# Residue replacements in a minibinder against MxaD

The target is the MxaD protein from Pseudomonas.

Target sequence: MNSAQGEVTLKASADLVWQIVGNFNGLQVWHPAVTGSQLTAGGNNQVGAERLLALDGGGTIKERLLDHSDSERRYRYCILDSPLPVSGYESVVRVEDSGDGRCRVVWSGSFEAQGVSDGQAAEIVQGIYDAGLGYLREQFAG

Starting binder: SEQKEEEIRLLFEYTMANMGMIERRFLRRRKEIGIEADAEQFRRAMASFLEQFLAALSNLLAMD

Predicted structure:
Amino acid sequence: MNSAQGEVTLKASADLVWQIVGNFNGLQVWHPAVTGSQLTAGGNNQVGAERLLALDGGGTIKERLLDHSDSERRYRYCILDSPLPVSGYESVVRVEDSGDGRCRVVWSGSFEAQGVSDGQAAEIVQGIYDAGLGYLREQFAG
Amino acid sequence: SEQKEEEIRLLFEYTMANMGMIERRFLRRRKEIGIEADAEQFRRAMASFLEQFLAALSNLLAMD
């Protein structure tokens, strides 16, 4: 069992940031490696929905929404198909109110390494989280 | 309210930055693989982004 977690504090309210990161079919609007997203099953933000992500440089990842709550500002998903060297991947994106017009975005996941070492798998997943959260930090830096 | 005005301002600023990112991706792919390959993808990316912007704006306005 491997895990990774990234987080960022933003000078923006949790409600605003949740409108950006809390949209299951909207990852392309805040992750620089994702150029598009298309629902291939179910409705947006509905449990059981599947998204097909187009990656910068080519390739795709297919994912399924496992849980979504606007009131908790959190969603959980898994990977159905991807070129990443991991299996059993589940992940949570959540936004916490930090007060004073600020929020904290936490992106975390658990997985098994597949064809690489545990450290290599964790480093790859951490890089994914850091890229998306880094973009948010650039846009909402205080 | 001041908080609502700030949220709307930041949403607009984020929107402008994201349109820039979509444009940069399009220009880079044109240099790498040619013009026709990305025209429809660019249109879909922009349309999807604008739909999300309108939804976000509507939700924020409805909260007060």

All structures and binding outcomes here are computed, not measured.

## 1. Ala45Glu

Binder Ala45, on helix 2, only grazes target Thr35. What does a longer, acidic side chain do?

Prediction: The mutant outperforms the start in silico and becomes the working design. Glu45 rests against Thr35, probably because its length spans the gap.

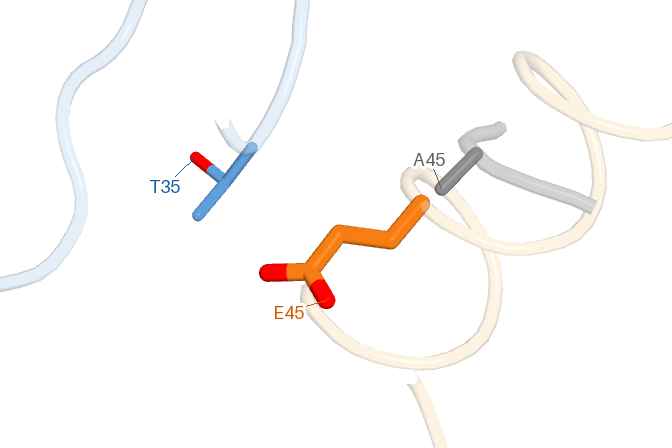
Ala45Glu beside target Thr35, with the old side chain gray, the new one orange and target residues blue. Throughout, dashed lines are the polar contacts of just the one model drawn; the discussion ignores those that don't recur across predictions.

## 2. Glu7Asp

On helix 1, binder Glu7 hydrogen-bonds to target Ser13, touches Leu16 and lies near Asp15. What if it is one carbon shorter?

Prediction: Computed affinity rises, and Asp7 joins the working design. The hydrogen bond and Leu16 contact survive, while the charge no longer sits near Asp15, likely easing repulsion.

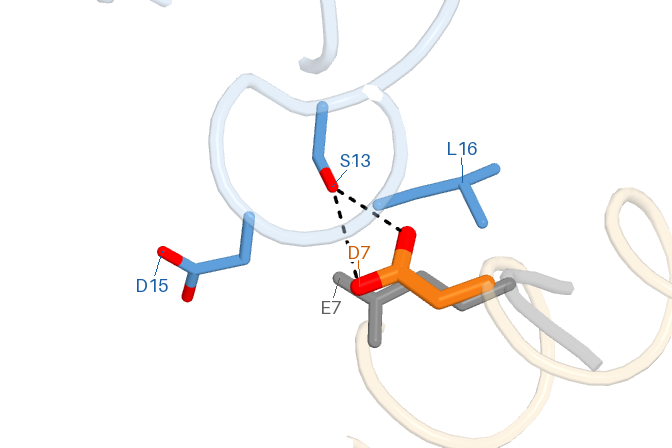
Glu7Asp with target Ser13, Asp15 and Leu16.

## 3. Glu45Asp

How does the same shortening suit binder Glu45, which leans on target Thr35?

Prediction: It is inferior to the working design by the score. Asp45 hardly reaches Thr35, suggesting that length matters here.

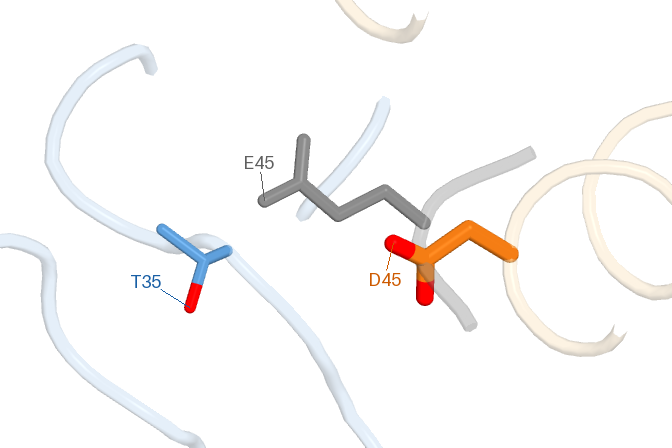
Glu45Asp beside target Thr35.

## 4. Asn18Val

Binder Asn18, on helix 1, touches and hydrogen-bonds to target Tyr135. What happens with nonpolar valine?

Prediction: Modelled affinity falls sharply. The binder sits differently, with Val18 against target Ile20 and Val29. Asparagine's hydrogen bonding may help set the orientation.

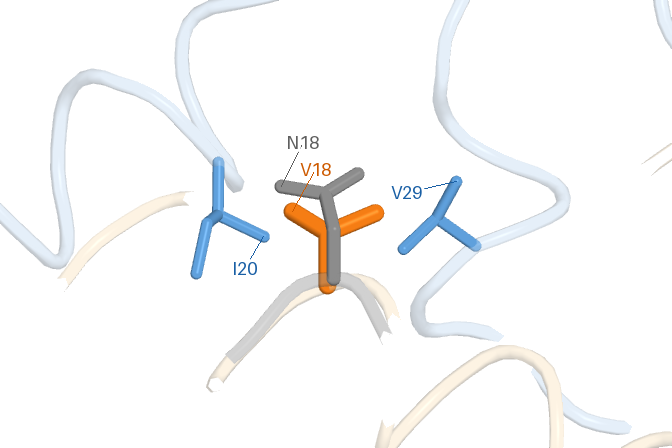
Asn18Val with target Ile20 and Val29, the old binder overlaid on the new pose.

## 5. Tyr14Glu

Binder Tyr14, on helix 1, nestles among target Ile20, Val29, Tyr135, Gln139 and Phe140 and hydrogen-bonds to the Val29 backbone. How does glutamate compare?

Prediction: It underperforms greatly in silico. Glu14 hydrogen-bonds to Tyr135 but loses Val29 and Gln139. This largely hydrophobic pocket probably prefers a ring to a charge that must shed water.

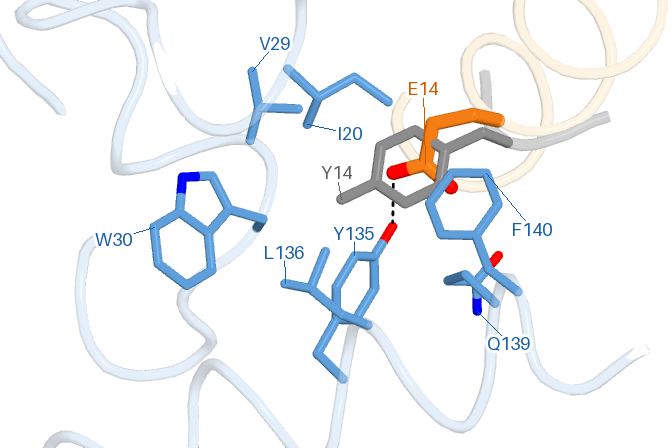
Tyr14Glu among target Ile20, Val29, Tyr135, Gln139 and Phe140.

## 6. Ala56Asn

Binder Ala56, on helix 2, just brushes target Gln19. What does a larger, polar residue bring?

Prediction: The mutant is far inferior by the score, although Asn56 now meets Gln19. Binder Gln52 loses target Gly26, but the contacts do not explain so large a drop.

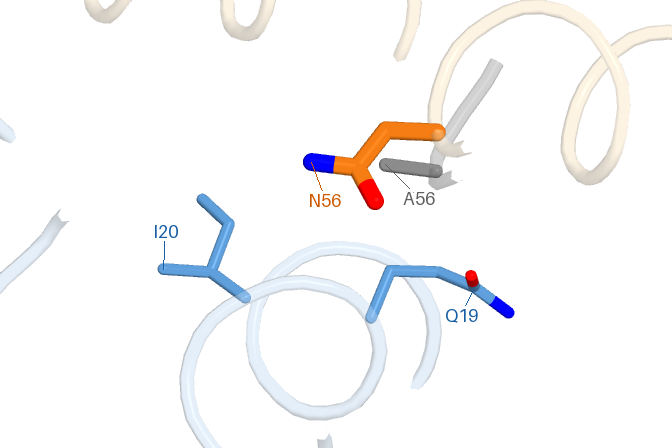
Ala56Asn with target Gln19 and Ile20.

## 7. Gln52Thr

Binder Gln52, on helix 2, hydrogen-bonds to target Asn23 and lies against Gly26 and Val29. How does the smaller threonine fare?

Prediction: Computed affinity is essentially unchanged, and the working design keeps Gln52. Thr52 retains only the Val29 contact, so the bond to Asn23 seems dispensable.

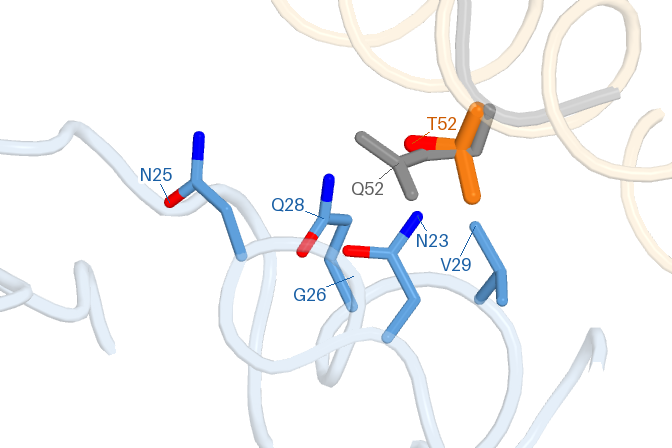
Gln52Thr near target Asn23, Gly26 and Val29.

## 8. Asp7Thr

Binder Asp7 hydrogen-bonds to target Ser13 and touches Leu16. What if threonine offers a hydroxyl instead?

Prediction: Modelled affinity falls steeply, and the binder cannot be placed reliably. The lost charge may matter, but there are no dependable contacts to interpret.

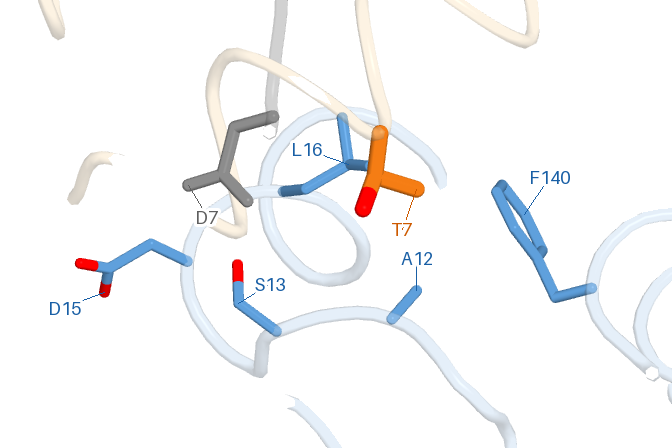
Asp7Thr overlaid on the earlier pose, near target Ser13, Asp15 and Leu16.

## 9. Gln52Asp

Binder Gln52 spans target Asn23, Gly26 and Val29. What follows from putting a short acid there?

Prediction: The replacement underperforms in silico. Asp52 keeps the hydrogen bond to Asn23 but leaves Gly26 and Val29. Taken with threonine, this suggests that covering Val29 counts for more than that bond.

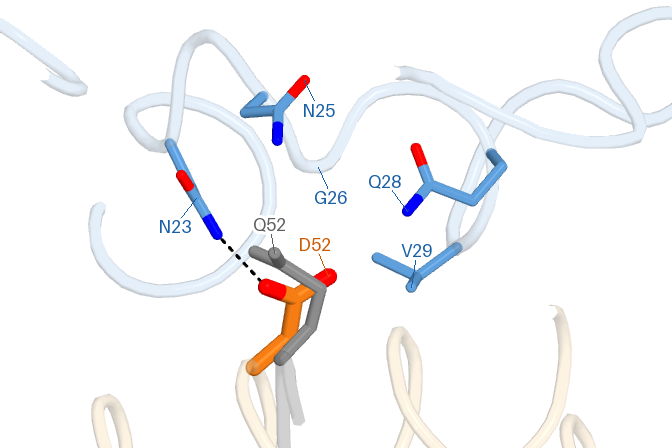
Gln52Asp near target Asn23, Gly26 and Val29.

## 10. Glu45Tyr

Binder Glu45 contacts target Thr35. How does an aromatic ring do in its place?

Prediction: By the score, tyrosine is inferior. It reaches both Thr35 and target Gly36, but binder Asn18 and Gln52 lose packing contacts. Accommodating the ring may cost more elsewhere than it gains locally.

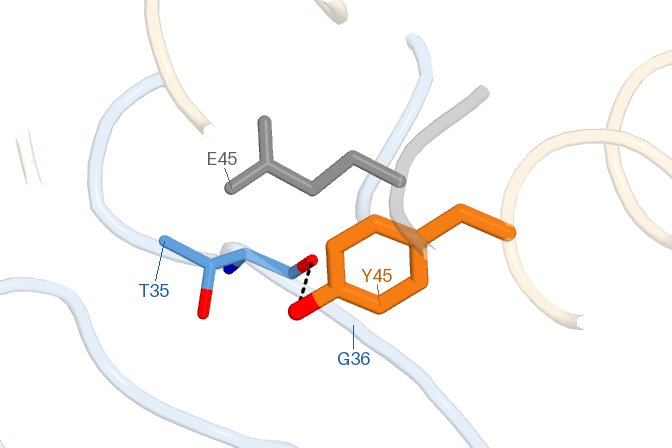
Glu45Tyr with target Thr35 and Gly36.

## 11. Asp7Asn

Binder Asp7 sits against target Ser13 and Leu16. What if its shape stays and its charge goes?

Prediction: The mutant underperforms by a wide margin in silico, with no trustworthy placement on the target. Since asparagine is so close in size, the carboxylate itself appears important.

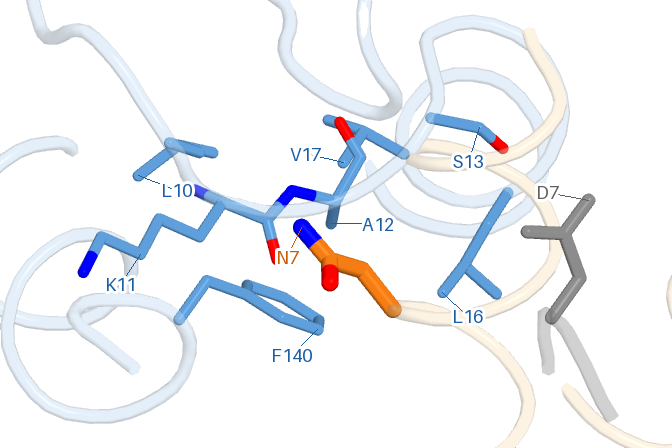
Asp7Asn overlaid on the earlier pose, near target Ala12, Ser13 and Leu16.

## 12. Asp7Ile

Binder Asp7 touches both polar Ser13 and nonpolar Leu16 on the target. How does hydrophobic isoleucine suit this spot?

Prediction: It is much inferior by the score, and the binding geometry is uncertain. Its side chain cannot hydrogen-bond to Ser13 and, like threonine and asparagine, lacks the charge that seems to matter.

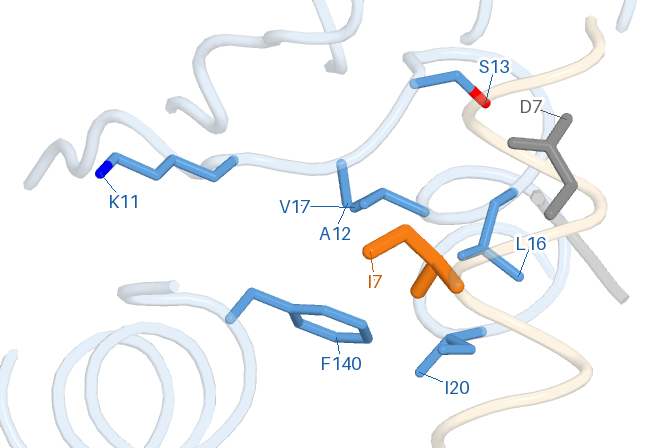
Asp7Ile overlaid on the earlier pose, near target Ser13, Leu16 and Ile20.

## 13. Leu11Arg

Binder Leu11, on helix 1, presses against target Leu16. What does arginine do here?

Prediction: Expected affinity falls a long way, and no reliable arrangement emerges. Disrupting a leucine pair with a long, charged side chain is a plausible cause.

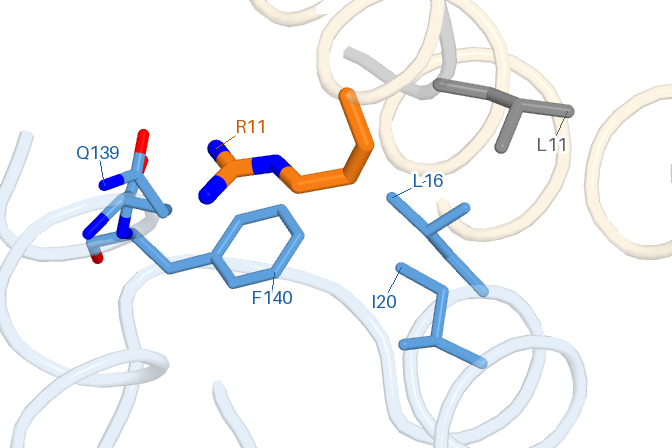
Leu11Arg overlaid on the earlier pose, near target Leu16, Ile20, Gln139 and Phe140.

## 14. Leu60Met

Binder Leu60, on helix 2, contacts target Leu16 and Gln19. How does unbranched methionine compare?

Prediction: It underperforms in silico. Met60 keeps Leu16 but loses Gln19, so leucine's branched shape probably fits this surface more closely.

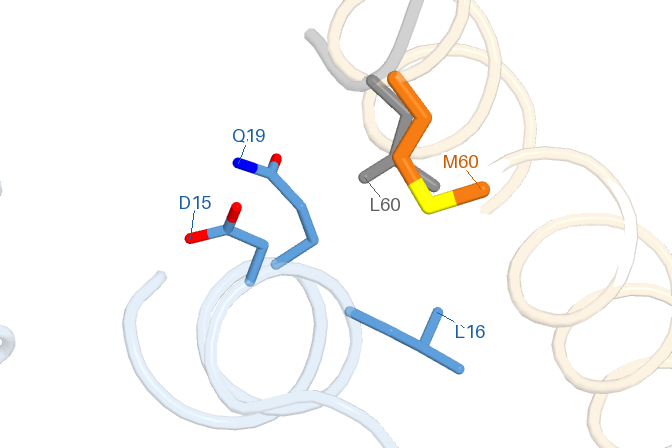
Leu60Met with target Asp15, Leu16 and Gln19.

## 15. Met21Trp

Binder Met21, on helix 1, lies against target Tyr135. What happens with a large aromatic side chain?

Prediction: The score ranks the mutant far inferior. Trp21 meets target Pro32 instead of Tyr135, binder Glu45 leaves target Thr35, and binder Ser48 loses its hydrogen bond to target Gln28. The bulk seems to unsettle helix 2's contacts too.

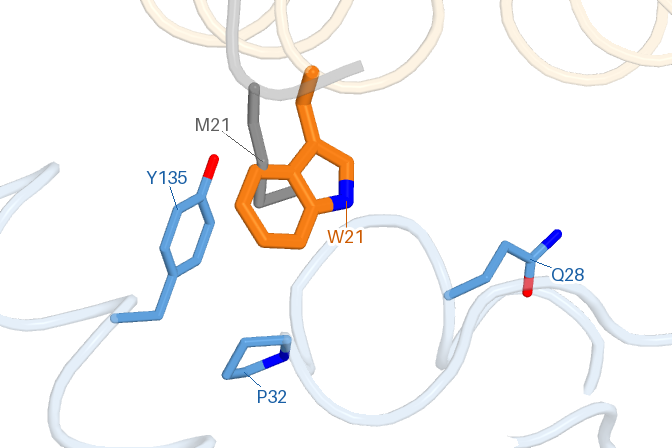
Met21Trp with target Gln28, Pro32 and Tyr135.

## 16. Asp7Trp

And what of tryptophan in place of binder Asp7, the partner of target Ser13 and Leu16?

Prediction: Computed affinity falls heavily. In a different pose, Trp7 hydrogen-bonds to the backbone of target Trp30 and touches Trp30, Tyr135, Leu136 and Gln139. These contacts apparently cannot repay the loss of the original arrangement.

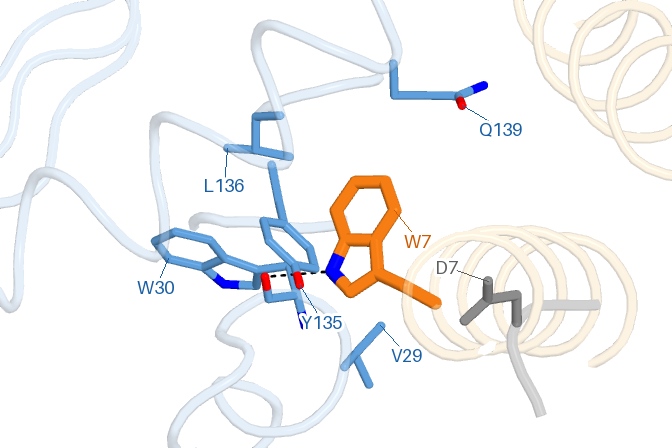
Asp7Trp with target Trp30, Tyr135, Leu136 and Gln139, the old binder overlaid on the new pose.

## 17. Gln52Pro

Binder Gln52 bonds to target Asn23 and covers Gly26 and Val29. What does proline's rigid ring do in this helix?

Prediction: The mutant strongly outperforms the working design in silico and takes its place. Pro52 gives up Asn23 but keeps Gly26 and Val29, and the backbone of binder Ser48 gains a hydrogen bond to target Gln28. Proline has no amide hydrogen for the carbonyl four residues earlier, which may free that carbonyl to bond with the target.

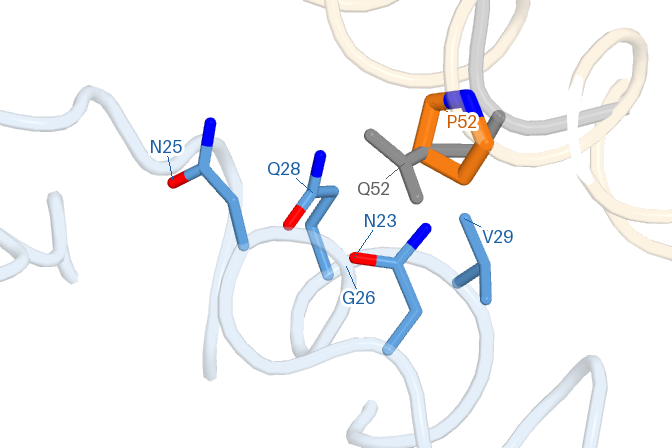
Gln52Pro near target Asn23, Gly26, Gln28 and Val29.

## What MxaD wants from a binder

The best design carries Glu7Asp/Ala45Glu/Gln52Pro and is far superior to the start by the score.

Final binder: SEQKEEDIRLLFEYTMANMGMIERRFLRRRKEIGIEADAEQFRREMASFLEPFLAALSNLLAMD

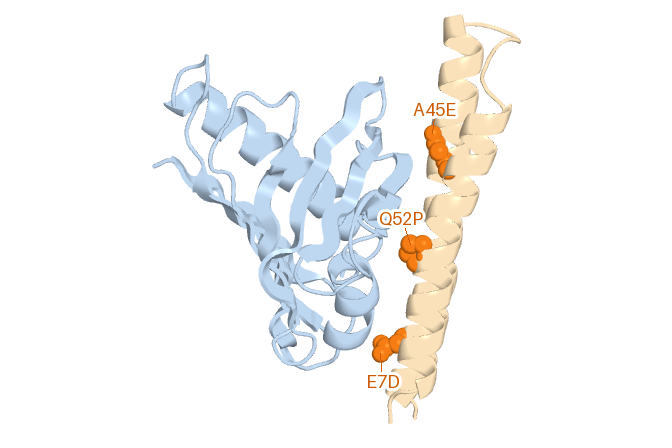
The final complex, target pale blue and binder pale orange, with the Glu7Asp/Ala45Glu/Gln52Pro side chains as orange spheres.

On binder helix 1, the predictions favor a short acid at position 7 beside target Ser13, leucine at 11 against target Leu16, and tyrosine at 14 in the hydrophobic pocket. Around target Tyr135, they prefer a hydrogen-bonding asparagine at 18 and a flexible methionine at 21.

On helix 2, they favor glutamate at 45 to reach target Thr35, proline at 52 over target Gly26 and Val29, a small alanine at 56, and leucine at 60 against target Leu16 and Gln19.

They argue against removing the charge at 7, adding charge at 11, 14 or 52, and placing bulky rings at 21 or 45. An added contact alone does not ensure higher predicted affinity.